Designing a nanobody against a cyanobacterial HPt domain

A lone tryptophan sits at one end of a largely helical site on the target, an HPt domain-containing protein from Cyanophyceae. Beyond it, leucines alternate with glutamates and other polar residues. Every structure and every effect on binding described here is computed, not measured.

The target sequence: MSQDQEWLVRLQFLEEAQEYLSTMESELLGLSSKGVTQEGYNSILRAAHSIKGGSALMGFAELSQVAHRLEDFFKVLRAGSSS

The starting nanobody: QVQLVESGGGLVQAGGSLRLSCAASGFTIRDKVMYWYRQAPGKEREWVAAIITILGIAEYADSVKGRFTISRDNAKNTVYLQMNSLKPEDTAVYYCYVKRGGEYWGQGTQVTVSA

A model of the two together, with the target as the first chain:
Amino acid sequence: MSQDQEWLVRLQFLEEAQEYLSTMESELLGLSSKGVTQEGYNSILRAAHSIKGGSALMGFAELSQVAHRLEDFFKVLRAGSSS
Amino acid sequence: QVQLVESGGGLVQAGGSLRLSCAASGFTIRDKVMYWYRQAPGKEREWVAAIITILGIAEYADSVKGRFTISRDNAKNTVYLQMNSLKPEDTAVYYCYVKRGGEYWGQGTQVTVSA
């Protein structure tokens, strides 16, 4: 396995992470103005979990730590919004 | 029209510093991953650094970690590469890059590090 193939996978992951982060931002904007459903929270948490795990695997420690903090933050928000 | 224009390259002695700029137009960098690549004579183009611009999260190739810093200014639609502790092996043309439907490269800026 060449380093070039491993690197292409890492770059593709960064593109996916950026898209997940943009989606999370849109959900947060919705939360501040109109609320987020339980399924919205679950979608954000799945995205945060995927970024955390993939970042750790790819050696992107800073991104993994950010995703972990986001995951923890949204778990708190989801628990507080249950009816 | 997407356009990337690099600047800031030049001749510097080993151990020196340079700061590269990449001015983007035709799109906003805020919603993209922005990249620096470099190509040394006779070598394949290689990745140097990336920034996830929405949060300013940076990632680096092992060969430049601790010496190079990528940053952005979303208001100026510009990405920077601060290069410290330069070595002769950093000599290359440095390219700014973005993927948005297609691949877009700047013209590149030459960095030459003398012993």
């Amino acid at each position: 396995m060449s380093q070039d193939q491993e690197w292409l996978v890492r770059l593709q992951f960064l593109e996916e992470a950026q898209e997940y982060l943009s989606t999370m931002e849109s959900e947060l904007l919705g939360l501040s103005s109109k609320g987020v459903t339980q399924e919205g929270y679950n979608s954000i948490l799945r995205a945060a979990h995927s970024i955390k795990g993939g970042s750790a695997l790819m050696g992107f420690a800073e991104l993994s730590q950010v995703a972990h903090r986001l995951e923890d933050f949204f778990k708190v928000l989801r628990a507080g919004s249950s009816s | 029209q997407v356009q990337l224009v690099e600047s800031g390259g030049g001749l510097v002695q080993a151990g020196g510093s340079l700061r590269l700029s990449c001015a983007a137009s035709g799109f906003t960098i805020r919603d993209k991953v922005m990249y620096w690549y470099r190509q040394a004579p006779g070598k394949e183009r290689e990745w140097v650094a990336a920034i996830i611009t929405i949060l300013g999260i940076a990632e680096y190739a092992d060969s430049v970690k601790g010496r190079f810093t990528i940053s952005r200014d979303n208001a100026k639609n510009t990405v920077y590469l601060q290069m410290n502790s330069l070595k002769p092996e950093d000599t290359a043309v440095y390219y700014c890059y973005v993927k948005r439907g297609g691949e877009y490269w700047g013209q590149g800026t030459q960095v030459t590090v003398s012993a």

Residues are numbered sequentially along each chain, not by an antibody scheme. Each step edits the running best, which at first is the starting nanobody.

What do T53D and L55Y do in the binder's CDR2, where T53 grazes target Q18 and L55 rests on target L21? The pair is disfavored by the calculation and dropped. No reliable pose emerges, so contacts cannot show which edit is responsible.

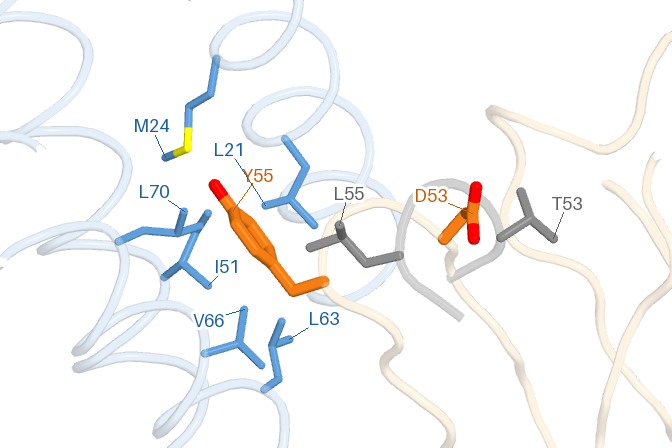
T53D and L55Y overlaid on the earlier pose near target L21, L63, V66 and L70, with old side chains gray, new ones orange and target residues blue. In every panel, a dashed line is a polar contact in that particular model; the text follows the consensus of the predictions, so the two can differ.

What about L55F alone, replacing that same leucine on target L21? Predicted affinity increases, and the edit is kept. F55 reaches target E25 and L70 as well as L21, so the larger ring probably fills this mostly hydrophobic patch better. Elsewhere, binder Y37 gains a hydrogen bond to target W7.

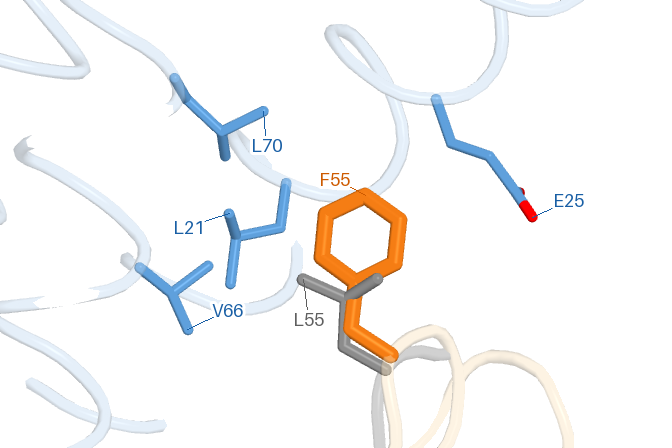
L55F with target L21, E25, V66 and L70.

How does I54T fare next door, where the isoleucine lies against target S22 and E25? It is predicted to improve binding and joins the running best. T54 touches target L21 and E25 and hydrogen-bonds to Q18, suggesting that a small hydroxyl side chain suits this polar rim.

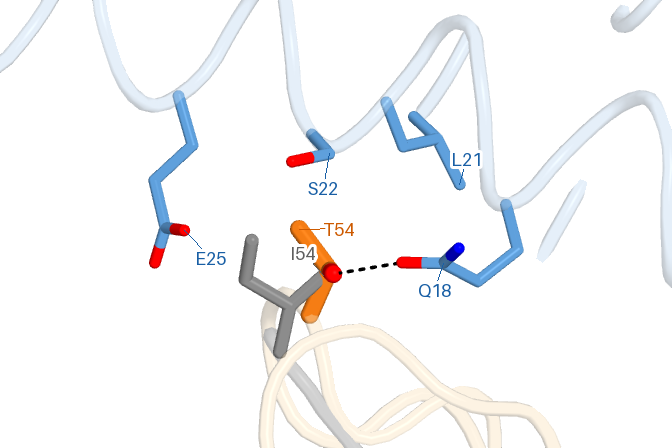
I54T with target Q18, L21, S22 and E25.

What follows from Y35I in CDR1, whose tyrosine contacts target W7 and L11 and hydrogen-bonds to E15? The variant is a poorer predicted binder and is set aside. I35 keeps both nonpolar contacts but cannot make the hydrogen bond, and binder E59 loses one to the backbone of target E62. These losses probably go uncompensated here.

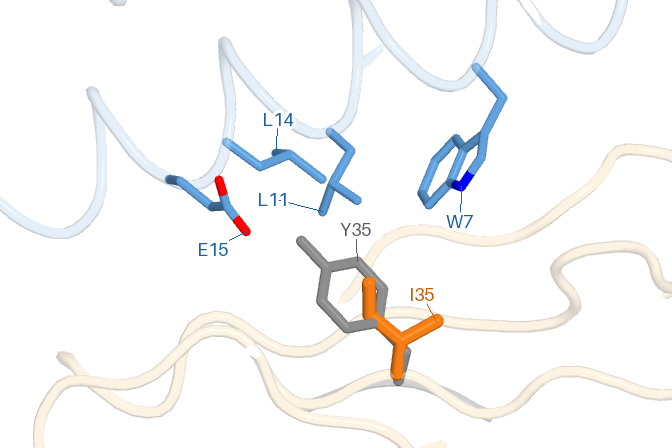
Y35I with target W7, L11, L14 and E15.

What if F55L, replacing the ring on target L21, E25 and L70, comes with K99L, replacing a CDR3 lysine on target L11? Predicted affinity decreases sharply, and neither is kept. Without a dependable pose, the loss cannot be traced to either the smaller side chain or the missing charge.

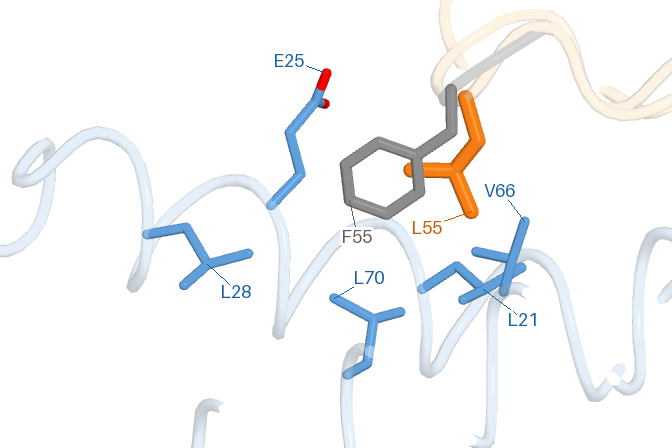
F55L overlaid on the earlier pose near target L21, E25, L28 and L70.

How do T54A and I57F fare in CDR2, where T54 hydrogen-bonds to target Q18 and I57 nestles against target E62, L63 and V66? They are strongly disfavored by the calculation and discarded. The binder cannot be placed with confidence. A lost hydroxyl and crowding by the ring are both plausible causes, but this step does not separate them.

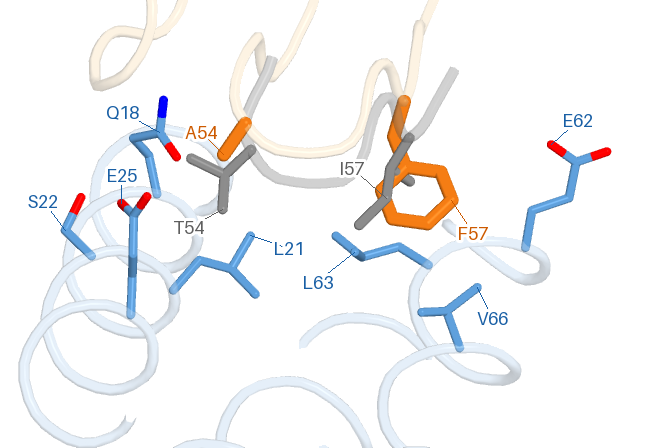
T54A and I57F with target Q18, L21, E62, L63 and V66.

What happens when I52P changes the CDR2 residue touching target Q18, L21 and L63, while F55L changes the ring on target L21, E25 and L70? The combination is predicted to impair binding severely, so the running best stands. No trustworthy pose is available to explain it, though proline may distort the loop and leucine may cover less surface.

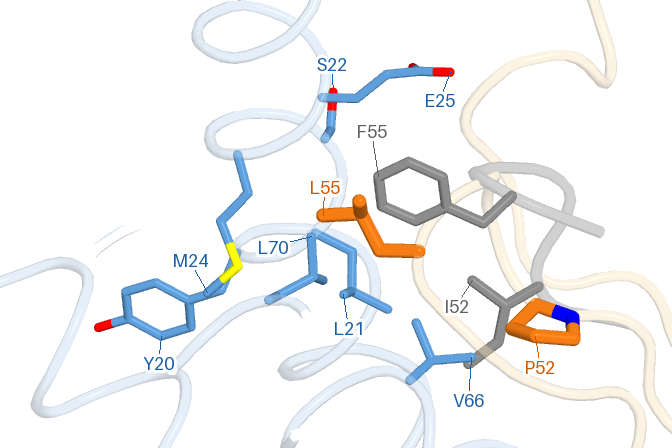
I52P and F55L overlaid on the earlier pose near target L21, E25, V66 and L70.

What comes of pairing Y35I, at the tyrosine on target W7, L11 and E15, with A50L, at a CDR2 alanine that only brushes target L14? The pair is predicted to be beneficial, and both edits are carried forward. L50 settles against target L14, I35 only skims W7 and L11, and binder K99 gains a salt bridge to target E15. Since Y35I alone is disfavored on the same background, A50L makes the difference, probably by filling a hydrophobic gap. Whether it needs I35 is untested.

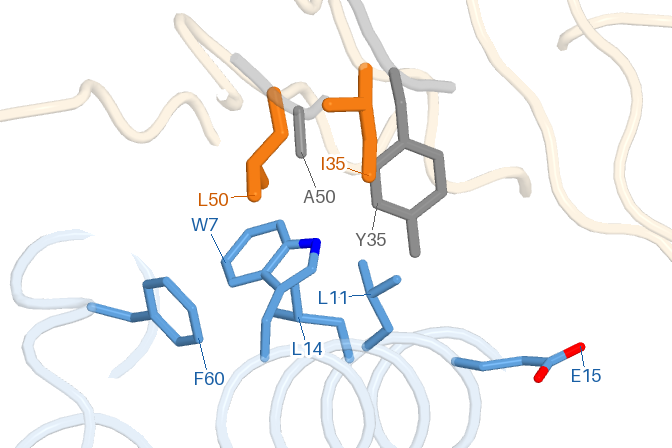
Y35I and A50L with target W7, L11, L14, E15 and F60.

What about A58S and E59Q in CDR2? Binder A58 grazes target E62, while E59 lies against target F60 and E62 and hydrogen-bonds to the backbone of A61, E62 and L63. The variant is a far poorer predicted binder and is dropped. S58 remains a marginal contact, and Q59 keeps the packing but bonds only to the backbone of target E62. A carboxylate probably suits the exposed amide groups at the start of this helix, although A58S may share the blame.

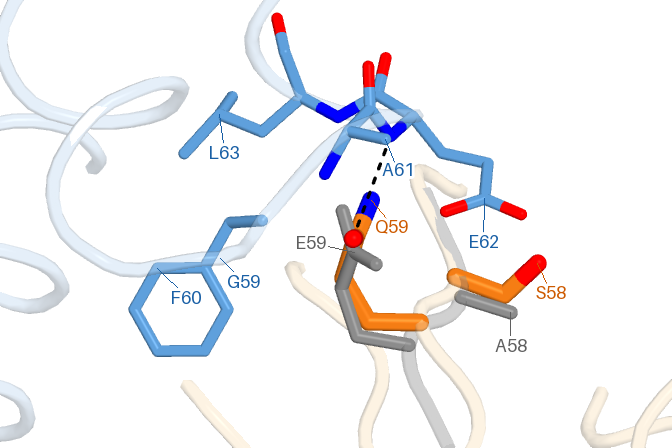
A58S and E59Q with target F60, A61, E62 and L63.

And E59D alone, which shortens the side chain holding that target backbone but keeps its charge? It is predicted to be strongly deleterious, so glutamate stays. D59 touches only target F60 and makes none of the backbone hydrogen bonds. Charge without sufficient reach appears to be inadequate.

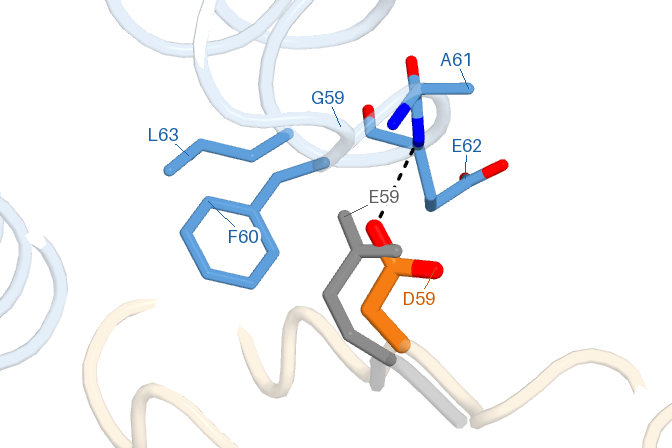
E59D with target F60, A61, E62 and L63.

What is the effect of D31P with F55L? In CDR1, D31 bonds to target S22 and, through its own backbone, to Q18, while sitting near the like-charged E25. Binder F55 now spans target L21, E25, L28 and L70. Predicted affinity decreases greatly, and both edits are discarded. P31 merely touches target Q18, and L55 retains only E25. Lost hydrogen bonds and lost packing may both matter, despite a salt bridge gained between binder R30 and target E25.

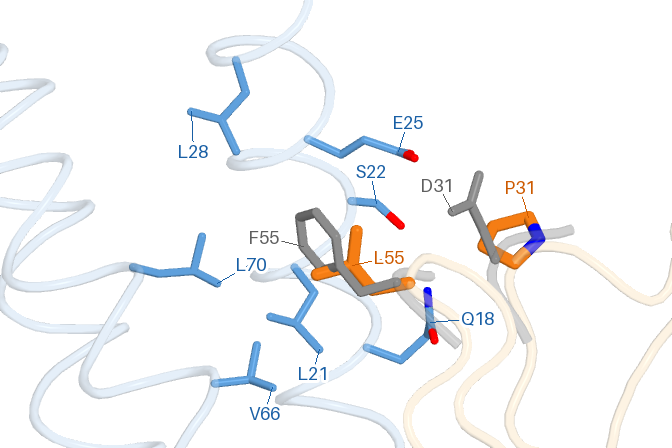
D31P and F55L with target Q18, L21, S22, E25, L28 and L70.

What does T54I do, replacing the threonine that bonds to target Q18 and contacts L21 and E25? It is heavily disfavored by the calculation, and threonine stays. I54 contacts only target L21, binder D31 loses its bond to Q18, and binder I52 loses Q18 and L21. Although binder K32 and V33 gain contacts with target Q18, the hydroxyl seems to support a better arrangement.

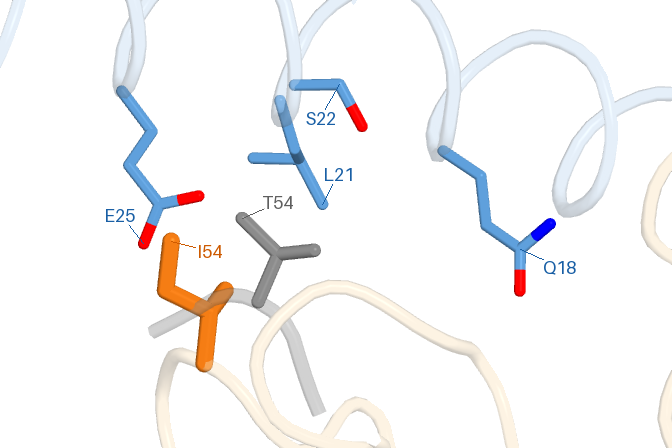
T54I with target Q18, L21, S22 and E25.

How does T54I, at that contact with target Q18, fare alongside L50A, which trims the leucine on target L14? The pair is predicted to impair binding greatly and is not kept. The binder shifts, leaving A50 just brushing target W7 and I54 just brushing L21. Because T54I is so costly alone, the share due to L50A is unclear.

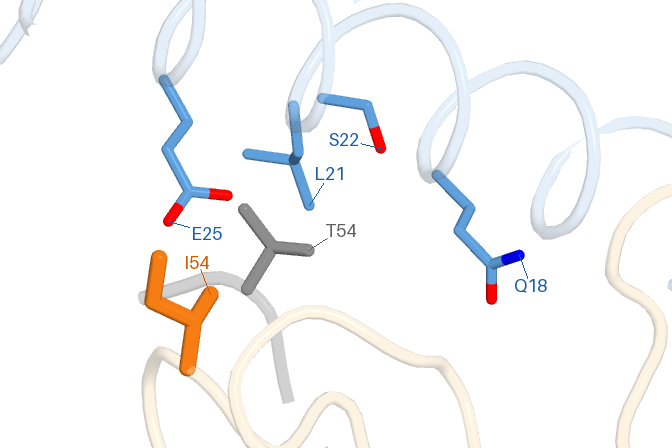
T54I among target Q18, L21, S22 and E25.

Does I52L matter, changing the branching of the side chain on target Q18, L21 and L63? It is predicted to be neutral, and the running best keeps isoleucine. L52 meets the same three residues, so either aliphatic shape seems to fit, even though binder D31 loses its backbone bond to target Q18.

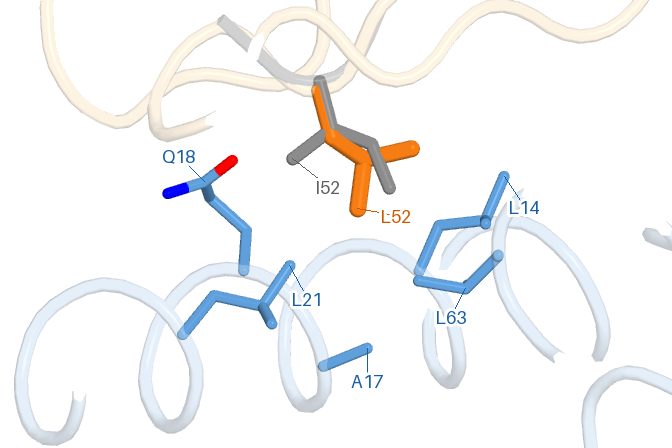
I52L with target L14, Q18, L21 and L63.

What of R100Q, at a CDR3 arginine with no lasting target contact? Predicted affinity is essentially unchanged, and the edit is not adopted. Q100 also stays out of the interface, which probably explains the indifference.

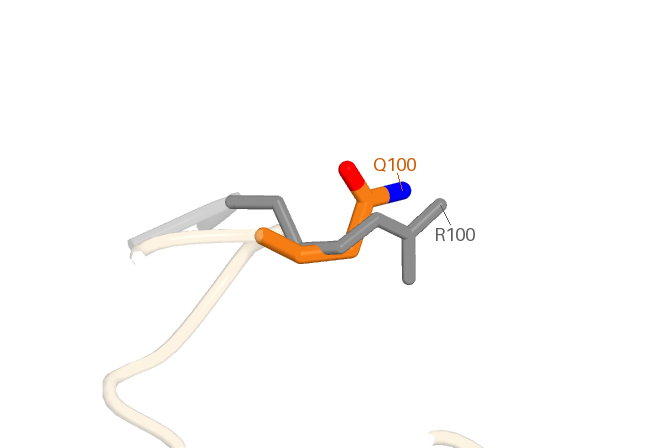
R100Q, with no target residue near enough to draw.

What does T54S do, removing a methyl group from the residue that bonds to target Q18 and touches L21 and E25? The variant is about as good a predicted binder, so threonine remains. S54 still bonds to target Q18 and touches L21, and it adds a hydrogen bond to E25. The hydroxyl appears to matter more than the methyl.

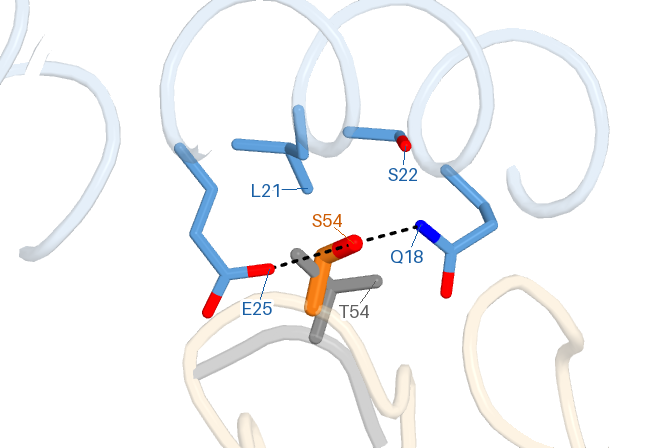
T54S with target Q18, L21, S22 and E25.

The best design overall carries Y35I, A50L, I54T and L55F. It is a far better predicted binder than the start, and its interface is modelled with confidence.

Its sequence: QVQLVESGGGLVQAGGSLRLSCAASGFTIRDKVMIWYRQAPGKEREWVALIITTFGIAEYADSVKGRFTISRDNAKNTVYLQMNSLKPEDTAVYYCYVKRGGEYWGQGTQVTVSA

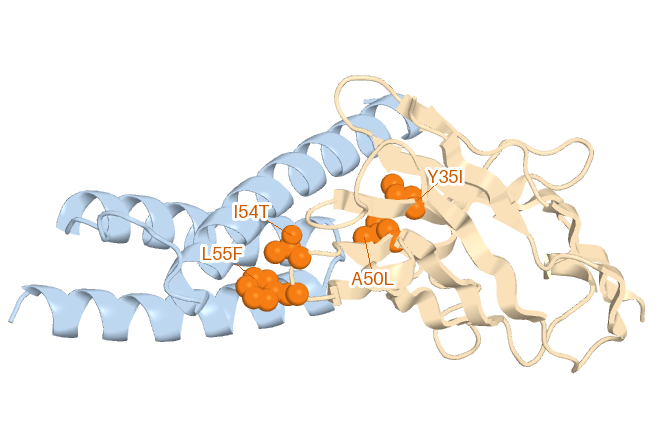
The whole final complex, with the target pale blue, the binder pale orange and side chains that differ from the start as orange spheres.

What, then, does this target want from a binder? The predictions favor an interface led by CDR2, with hydrophobic side chains on the target's leucines: phenylalanine at binder position 55 over L21, L28 and L70, leucine at 50 on L14, and isoleucine or leucine at 52 against L21 and L63. Binder I57 covers target L63 and V66, while framework Y37 and W47 hold target W7.

Around that core, the predictions favor well-placed polar groups: threonine or serine at binder position 54 for target Q18, and a full-length glutamate at 59 for the backbone of target A61 to L63. Binder D31 adds hydrogen bonds, and K99 pairs with target E15. The predictions disfavor isoleucine at 54, leucine at 55, aspartate at 59, and isoleucine at 35 without leucine at 50. Prolines at 31 or 52 and a ring at 57 also call for caution, though each is tested only alongside another edit.